# A nanobody against an Acinetobacter restriction endonuclease

The site on this Acinetobacter restriction endonuclease posed a problem of mixed chemistry. Its helices and loops placed hydrophobic side chains beside charged ones, so a binder had to cover nonpolar surface without stranding the polar groups nearby.

Target sequence: MFDITQIRNEITAQRQNPELCGLVFEVMQRRFGSEFNKKYAEYQDDELIMVAAETLAGLTPDQIKNGLDRMRSEQFCPTLPRFRALCEMGYWMTADTAWVQALKFMNNPKTQITVITKRALEDVRHILNVEGQKAAHFAFKGVYEDYVEQAKALGQTQQIWVDPKQEEQQKRKQLAYSERNRKGSPIPEELKAQVDQIYRNGRKFA

Starting nanobody: DVQLQASGGGSVQAGGSLRLSCVASQNIYNFFGMGWYRQVPGSQRERVALITYLSTEYAGSVEGRFTISRDNAKNSIYLQMNNLKPEDSAVYYCRAYFLGDYWGQGTQVTVSS

This is the structural model for those sequences.
Amino acid sequence: MFDITQIRNEITAQRQNPELCGLVFEVMQRRFGSEFNKKYAEYQDDELIMVAAETLAGLTPDQIKNGLDRMRSEQFCPTLPRFRALCEMGYWMTADTAWVQALKFMNNPKTQITVITKRALEDVRHILNVEGQKAAHFAFKGVYEDYVEQAKALGQTQQIWVDPKQEEQQKRKQLAYSERNRKGSPIPEELKAQVDQIYRNGRKFA
Amino acid sequence: DVQLQASGGGSVQAGGSLRLSCVASQNIYNFFGMGWYRQVPGSQRERVALITYLSTEYAGSVEGRFTISRDNAKNSIYLQMNNLKPEDSAVYYCRAYFLGDYWGQGTQVTVSS
């Protein structure tokens, strides 16, 4: 049975930087205008920031940046869970980039690799052994793109493959990052500049 | 409820400087943006400066002379006003907004020739 105090502490330890949450909302308002106001009308100001801090917990600034970039293609103002999915969906690597990652992984198993890349590599390994790298690369592209398409259709996000032996270490790193950002901290200036460049002409504030 | 307290106004000769302060009753990172507006009798309130997470903006008539800044640790924004002109005389109001829209009490700035 979960201790309510422990659950509360875990949520607090993983909360997203409130200033970064505020930035996300500023961009939503610039992009969607009155639709943003209507979608979030039920919240009080600090209540919405707290909900966002909980919903976006654990996302890195790079993931947030990627979600903001992908939001340019959204037809409607996203809910916070939808925005989180955009952040985690990210950057489905091209098949050519994934193939390079797969080759690096074969030469050094400590190489970081996505789950789909690793799966696609395993599906074509016999072709590599029998027909060579060119044939294997072509087959890999087809298999990889099919897996990515299936994942997108299911609303899945890109995952980094984790060796089971290293899983515990990664959990500790995520907690340390979340604790550093618990109290709110200044948004990196590089991130502000990148987001401003993306949304330069979307100002709504009179 | 959110309360904004503006201060720092006063009288100064043309060419002088003043610094306005606005202190919020809660953490200012709860607001998209904060800004300074001014009003002379008989005119509409006009935006002088705006600071958001992404940018700062100024009215053309004050650009290069005024600087808005934010200090989250003190829940405050500031307006540094340099090279003041008689045309800058007005009641200055601070504003904060996110979902709600909040205004402070004004502080008078008077610039003599």

Structures and outcomes alike came from computer models of the interface, and none was measured. Residues are numbered sequentially along each chain, without antibody conventions. Each candidate was built from and compared with the reference, the best design up to that point.

## The CDR2 face

With L50T, the complex was predicted to be far less stable. The binder's Leu50 had rested against the target's Phe205, and the threonine candidate could not be placed with confidence. A shorter, more polar side chain probably covered that ring poorly.

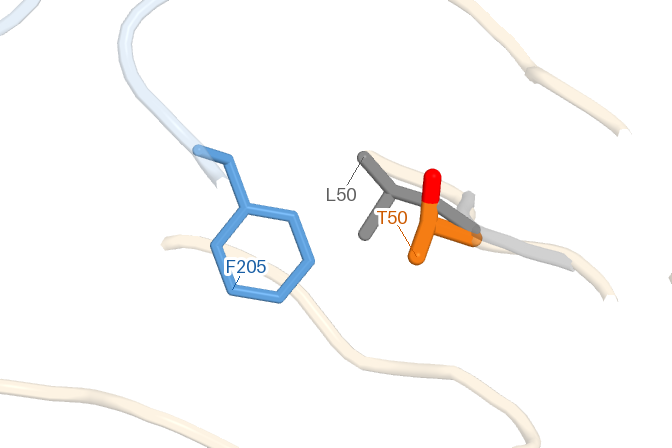
L50T laid onto the reference pose beside target Phe205, with the old side chain gray, the new one orange and target residues blue. These views use one predicted model apiece and draw its polar contacts as dashes; only those that persist from model to model count as bonds in the text.

T52V likely disfavored complex formation, and strongly. Thr52 in CDR2 had both touched and hydrogen-bonded to the target's Glu26. Valine has nearly the same shape but no hydroxyl, which suggested that the hydrogen bond mattered, although this candidate gave no reliable pose to inspect.

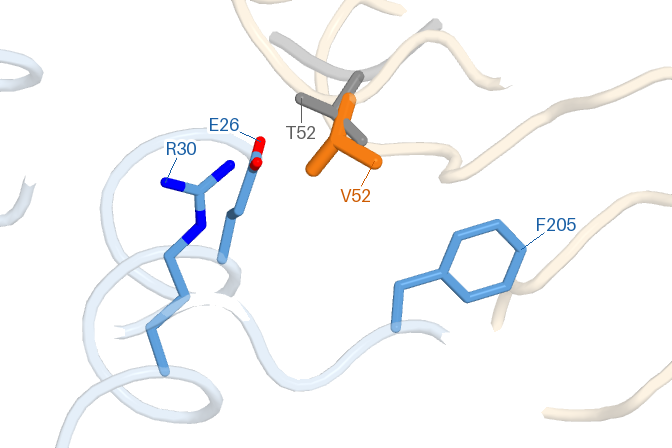
T52V laid onto the reference pose, with target Glu26, Arg30 and Phe205.

When Y53N was made, the binder was expected to bind worse. Tyr53 had spread across the target's Glu19, Gly22, Leu23 and Ile187, while its backbone bonded to Glu26. The asparagine model was uncertain, but a small amide presumably could not replace so broad an aromatic surface.

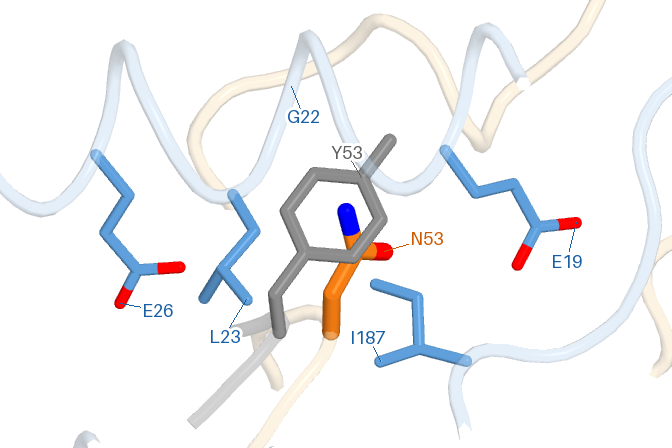
Y53N laid onto the reference pose, with target Glu19, Gly22, Leu23, Glu26 and Ile187.

The predicted outcome for L50S, against the unchanged reference, was a large loss. Like threonine, serine left the docking unresolved. Together, these candidates implied that the target's Phe205 needed leucine's nonpolar reach at binder position 50.

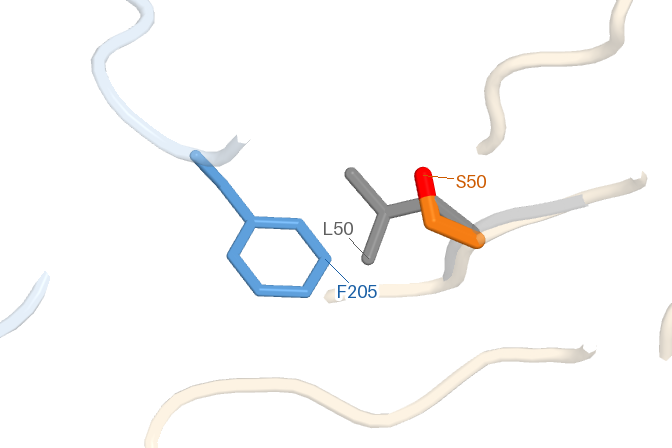
L50S laid onto the reference pose beside target Phe205.

## CDR3 around the target's Asp45

Following G100N, the binder was predicted to bind much more tightly. Gly100 had reached the target's Asp45 only through its backbone, whereas asparagine hydrogen-bonded to it with its side chain, a natural match of amide donor and carboxylate. Elsewhere, the binder's Leu54 gained a backbone bond to target Glu26, and its Arg95 bonded to the backbone of target Ala206. This candidate became the reference.

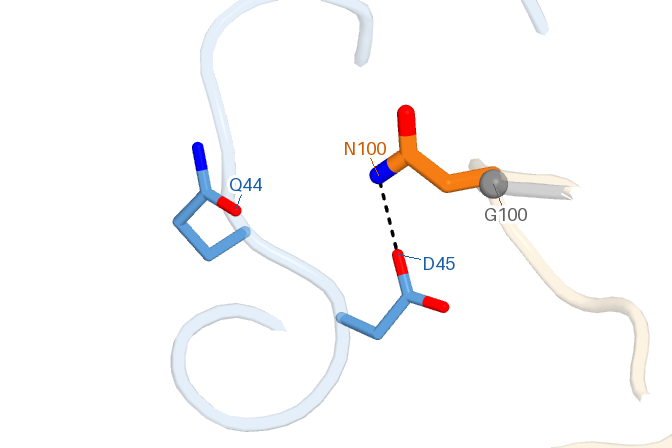
G100N with target Gln44 and Asp45.

With N100L, the modelled complex was far less stable, and its arrangement was in doubt. Leucine is close to asparagine in size but cannot donate a side-chain hydrogen bond to the target's Asp45. Asparagine's advantage therefore seemed to lie in its polarity more than its bulk.

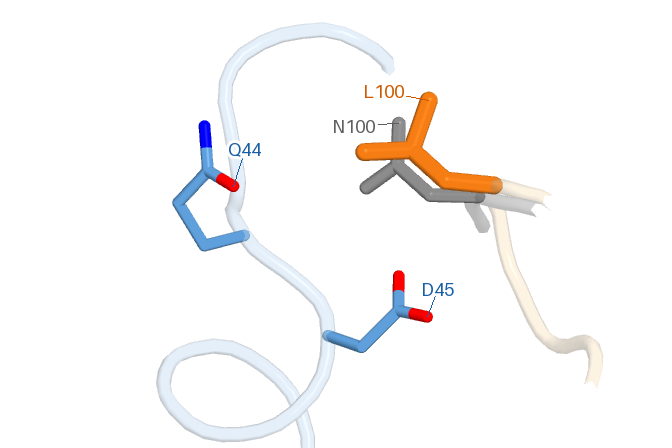
N100L with target Gln44 and Asp45.

L99Y likely weighed heavily against complex formation. The binder's Leu99 had nestled among the target's Phe36, Tyr43, Asp45 and Leu48. No dependable pose emerged for tyrosine, whose longer, rigid ring may have been too much for that largely hydrophobic recess.

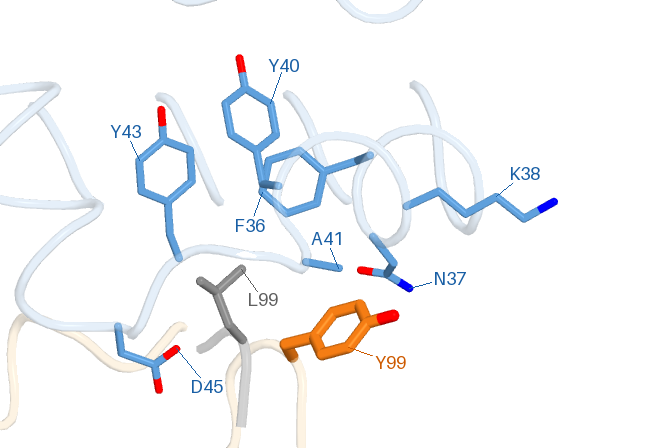
L99Y with target residues including Phe36, Tyr40, Tyr43 and Asp45.

## Aromatic side chains in CDR1 and CDR3

Once Y29Q was made, the binder was expected to bind far worse. Tyr29 in CDR1 had lain against the target's Pro18 and Ile49. Glutamine instead touched target Glu19 and hydrogen-bonded to it and to the backbone of Gly184. The new polar contacts apparently did not repay the lost nonpolar packing.

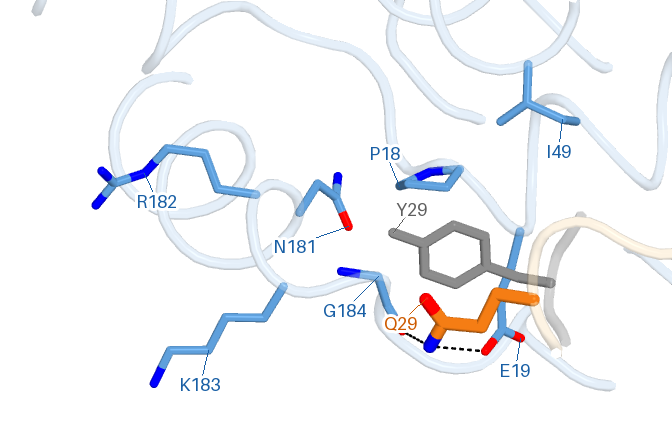
Y29Q with target residues including Pro18, Glu19, Ile49 and Gly184.

For F98K, the computed outcome was a severe loss. Phe98 in CDR3 had sat against the target's Phe25, Asp45, Leu48 and Ile49. The lysine candidate could not be positioned reliably. Even with an acid nearby, a charged group was probably ill suited to such hydrocarbon-rich surroundings.

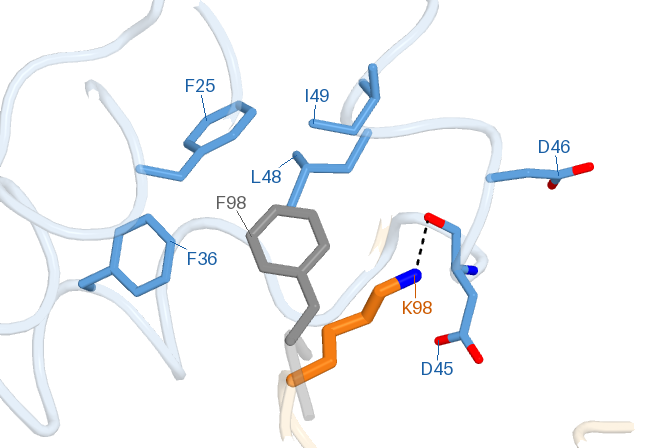
F98K with target Phe25, Phe36, Asp45, Asp46, Leu48 and Ile49.

Following Y97W, the binder was predicted to hold the target less tightly. Tryptophan met the target's Phe205 as tyrosine had, and binder Phe98 gained contact with target Phe36. However, the binder's Leu50, Thr52 and Leu99 lost their packing against the target's Phe205, Glu26 and Asp45, respectively. The larger ring may have pushed these residues out of place.

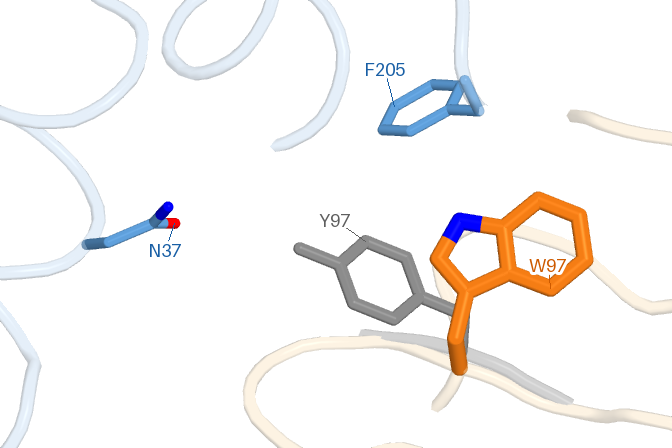
Y97W with target Asn37 and Phe205.

## CDR2 and CDR3 beside acidic residues

With L54R, the complex was expected to be much less stable. Leu54 in CDR2 had fitted among the target's Leu23, Glu26, Arg30, Val195 and Asp196, with a backbone bond to Glu26. Arginine yielded no trustworthy pose. Despite the neighboring acids, its length and charge probably clashed with the nonpolar part of this pocket.

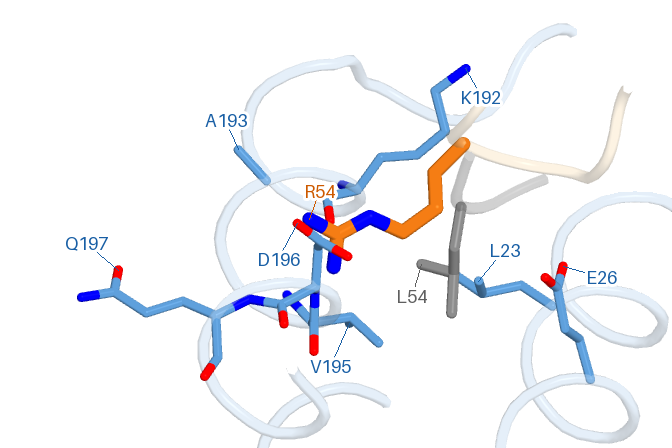
L54R laid onto the reference pose, with target residues including Leu23, Glu26, Val195 and Asp196.

Y102K likely disfavored complex formation. Tyr102 in CDR3 had only grazed the target's Asp45, and lysine found no lasting partner, so no salt bridge resulted. Meanwhile, binder Leu99 exchanged its packing on target Asp45 for contact with Tyr40. These small shifts did not clearly explain the loss.

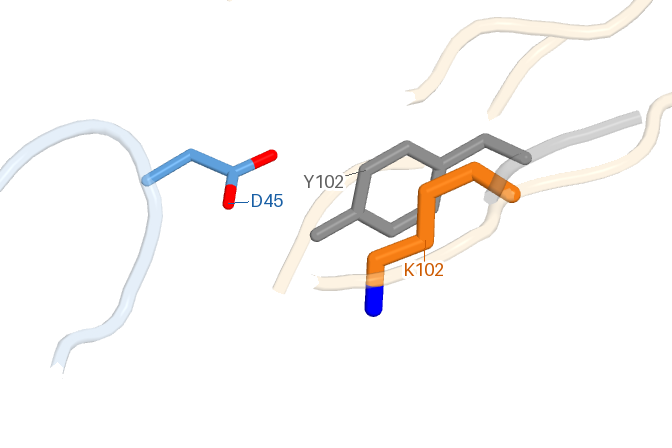
Y102K with target Asp45.

When L54V was made, the binder was predicted to bind far worse, again without a well-defined pose. Valine kept the hydrophobic character but is shorter and branches closer to the backbone. Taken with arginine, it suggested that the pocket by the target's Leu23 and Val195 selected for leucine's shape as well as its chemistry.

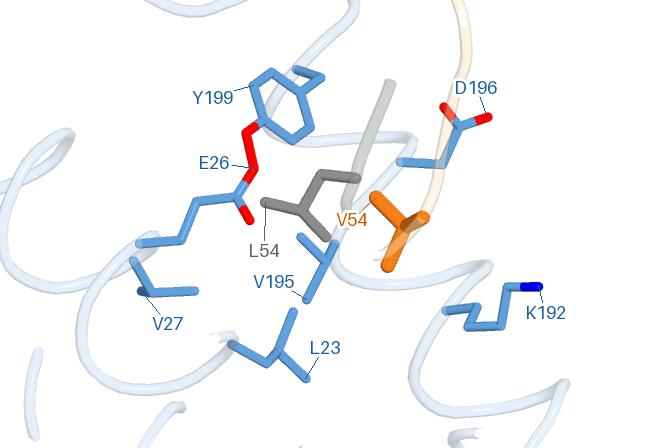
L54V with target residues including Leu23, Glu26, Val195 and Asp196.

## CDR1 and CDR3 along the central helices

The predicted outcome for G33R was a gain. Gly33 in CDR1 had made no persistent contact, whereas arginine hydrogen-bonded to the target's Gln29 and lay against Phe205. That reach apparently outweighed the nearby like charge of target Arg30.

Other contacts shifted too. Binder Asn30 traded contact with target Asp46 for a bond to the Asp45 backbone, binder Phe98 exchanged target Ile49 for Phe36, and binder Leu54 lost its backbone bond to target Glu26. This candidate, carrying G33R/G100N, became the reference.

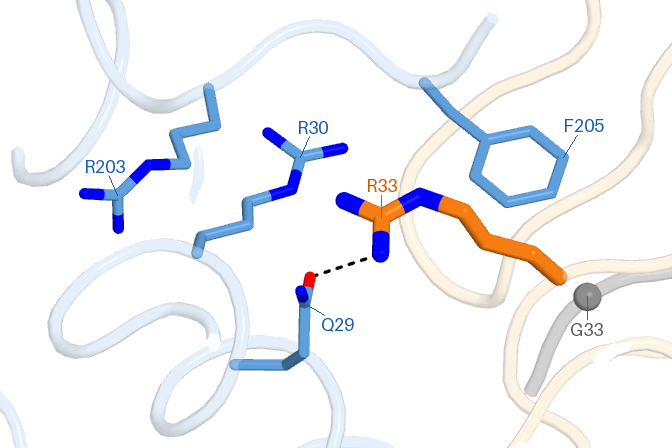
G33R with target Gln29, Arg30, Arg203 and Phe205.

Following F31Y, the binder was expected to bind less tightly. Phe31 in CDR1 had lacked a steady partner, and tyrosine now packed against the target's Asp45 and Ile49. The binder's Asn30, Phe32 and Thr52 also gained contacts, but its Tyr29 came away from the target's Pro18, Glu19 and Ile49. As with Y29Q, disturbing that aromatic contact seemed to cost more than the additions returned.

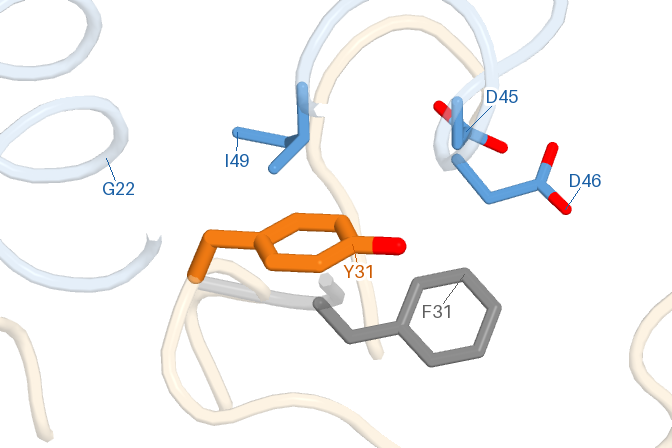
F31Y with the previous binder laid onto the new pose, showing target Gly22, Asp45, Asp46 and Ile49.

With Y97G, the complex was predicted to be more stable. In the reference, Tyr97 had packed against the target's Gln29 and Phe205 and hydrogen-bonded to Asn37, whereas glycine merely brushed Asp45. Yet binder Phe32 now reached target Gly22 and Phe205, and binder Tyr29 met target Lys183 while leaving Ile49. Hydrogen bonds from the binder's Asn30 and Tyr102 to target Asp45 were lost.

Since tryptophan had fared worse here, removing bulk may have let the surrounding loops settle, although the mixed contact changes left that uncertain. The mutation was kept.

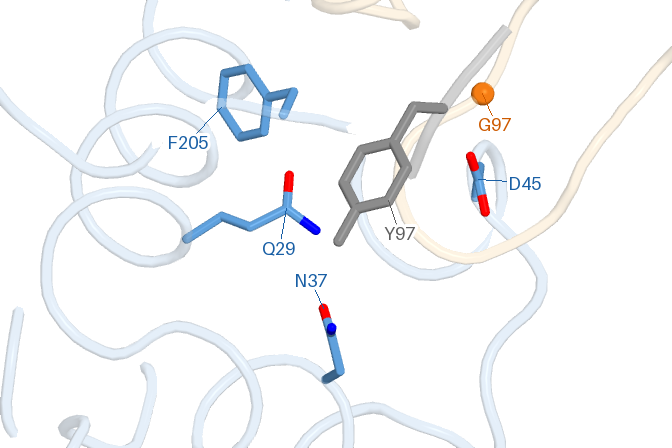
Y97G with target Gln29, Asn37, Asp45 and Phe205.

## The interface as a whole

The best design carried G33R/Y97G/G100N. It was predicted to bind far better than the starting nanobody, with a confidently modelled interface.

Final nanobody: DVQLQASGGGSVQAGGSLRLSCVASQNIYNFFRMGWYRQVPGSQRERVALITYLSTEYAGSVEGRFTISRDNAKNSIYLQMNNLKPEDSAVYYCRAGFLNDYWGQGTQVTVSS

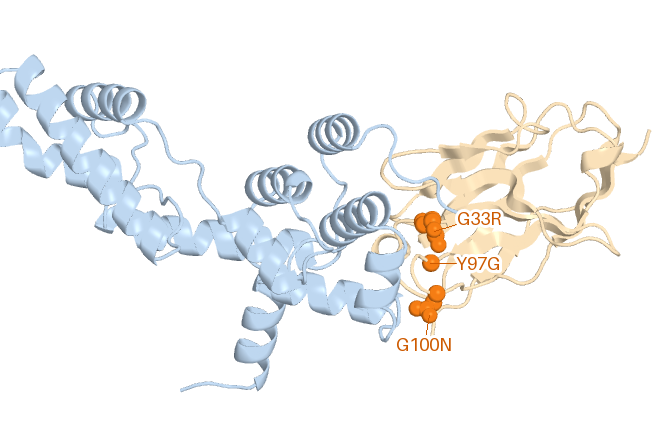
The final complex, with the target pale blue, the binder pale orange and side chains that differ from the start as orange spheres.

The predictions favored closely fitted nonpolar side chains on the binder: Leu50 against the target's Phe205, Leu54 by Leu23 and Val195, Phe98 by Phe25 and Leu48, and Leu99 by Phe36. They also favored the rings of binder Tyr29 over target Pro18 and binder Tyr53 over target Gly22 and Leu23.

The target's acids were best served by neutral hydrogen-bond donors, with binder Thr52 at Glu26 and binder Asn100 at Asp45. Arginine suited binder position 33, where its contact with target Phe205 persisted in the final model, and glycine suited position 97.

The predictions argued against replacing those donors with hydrocarbon, shortening Leu50 or Leu54, swapping the packed rings for polar groups, or enlarging binder positions 31, 97 and 99. Positive charge at binder positions 54, 98 and 102 was likewise disfavored, even with a target acid close by.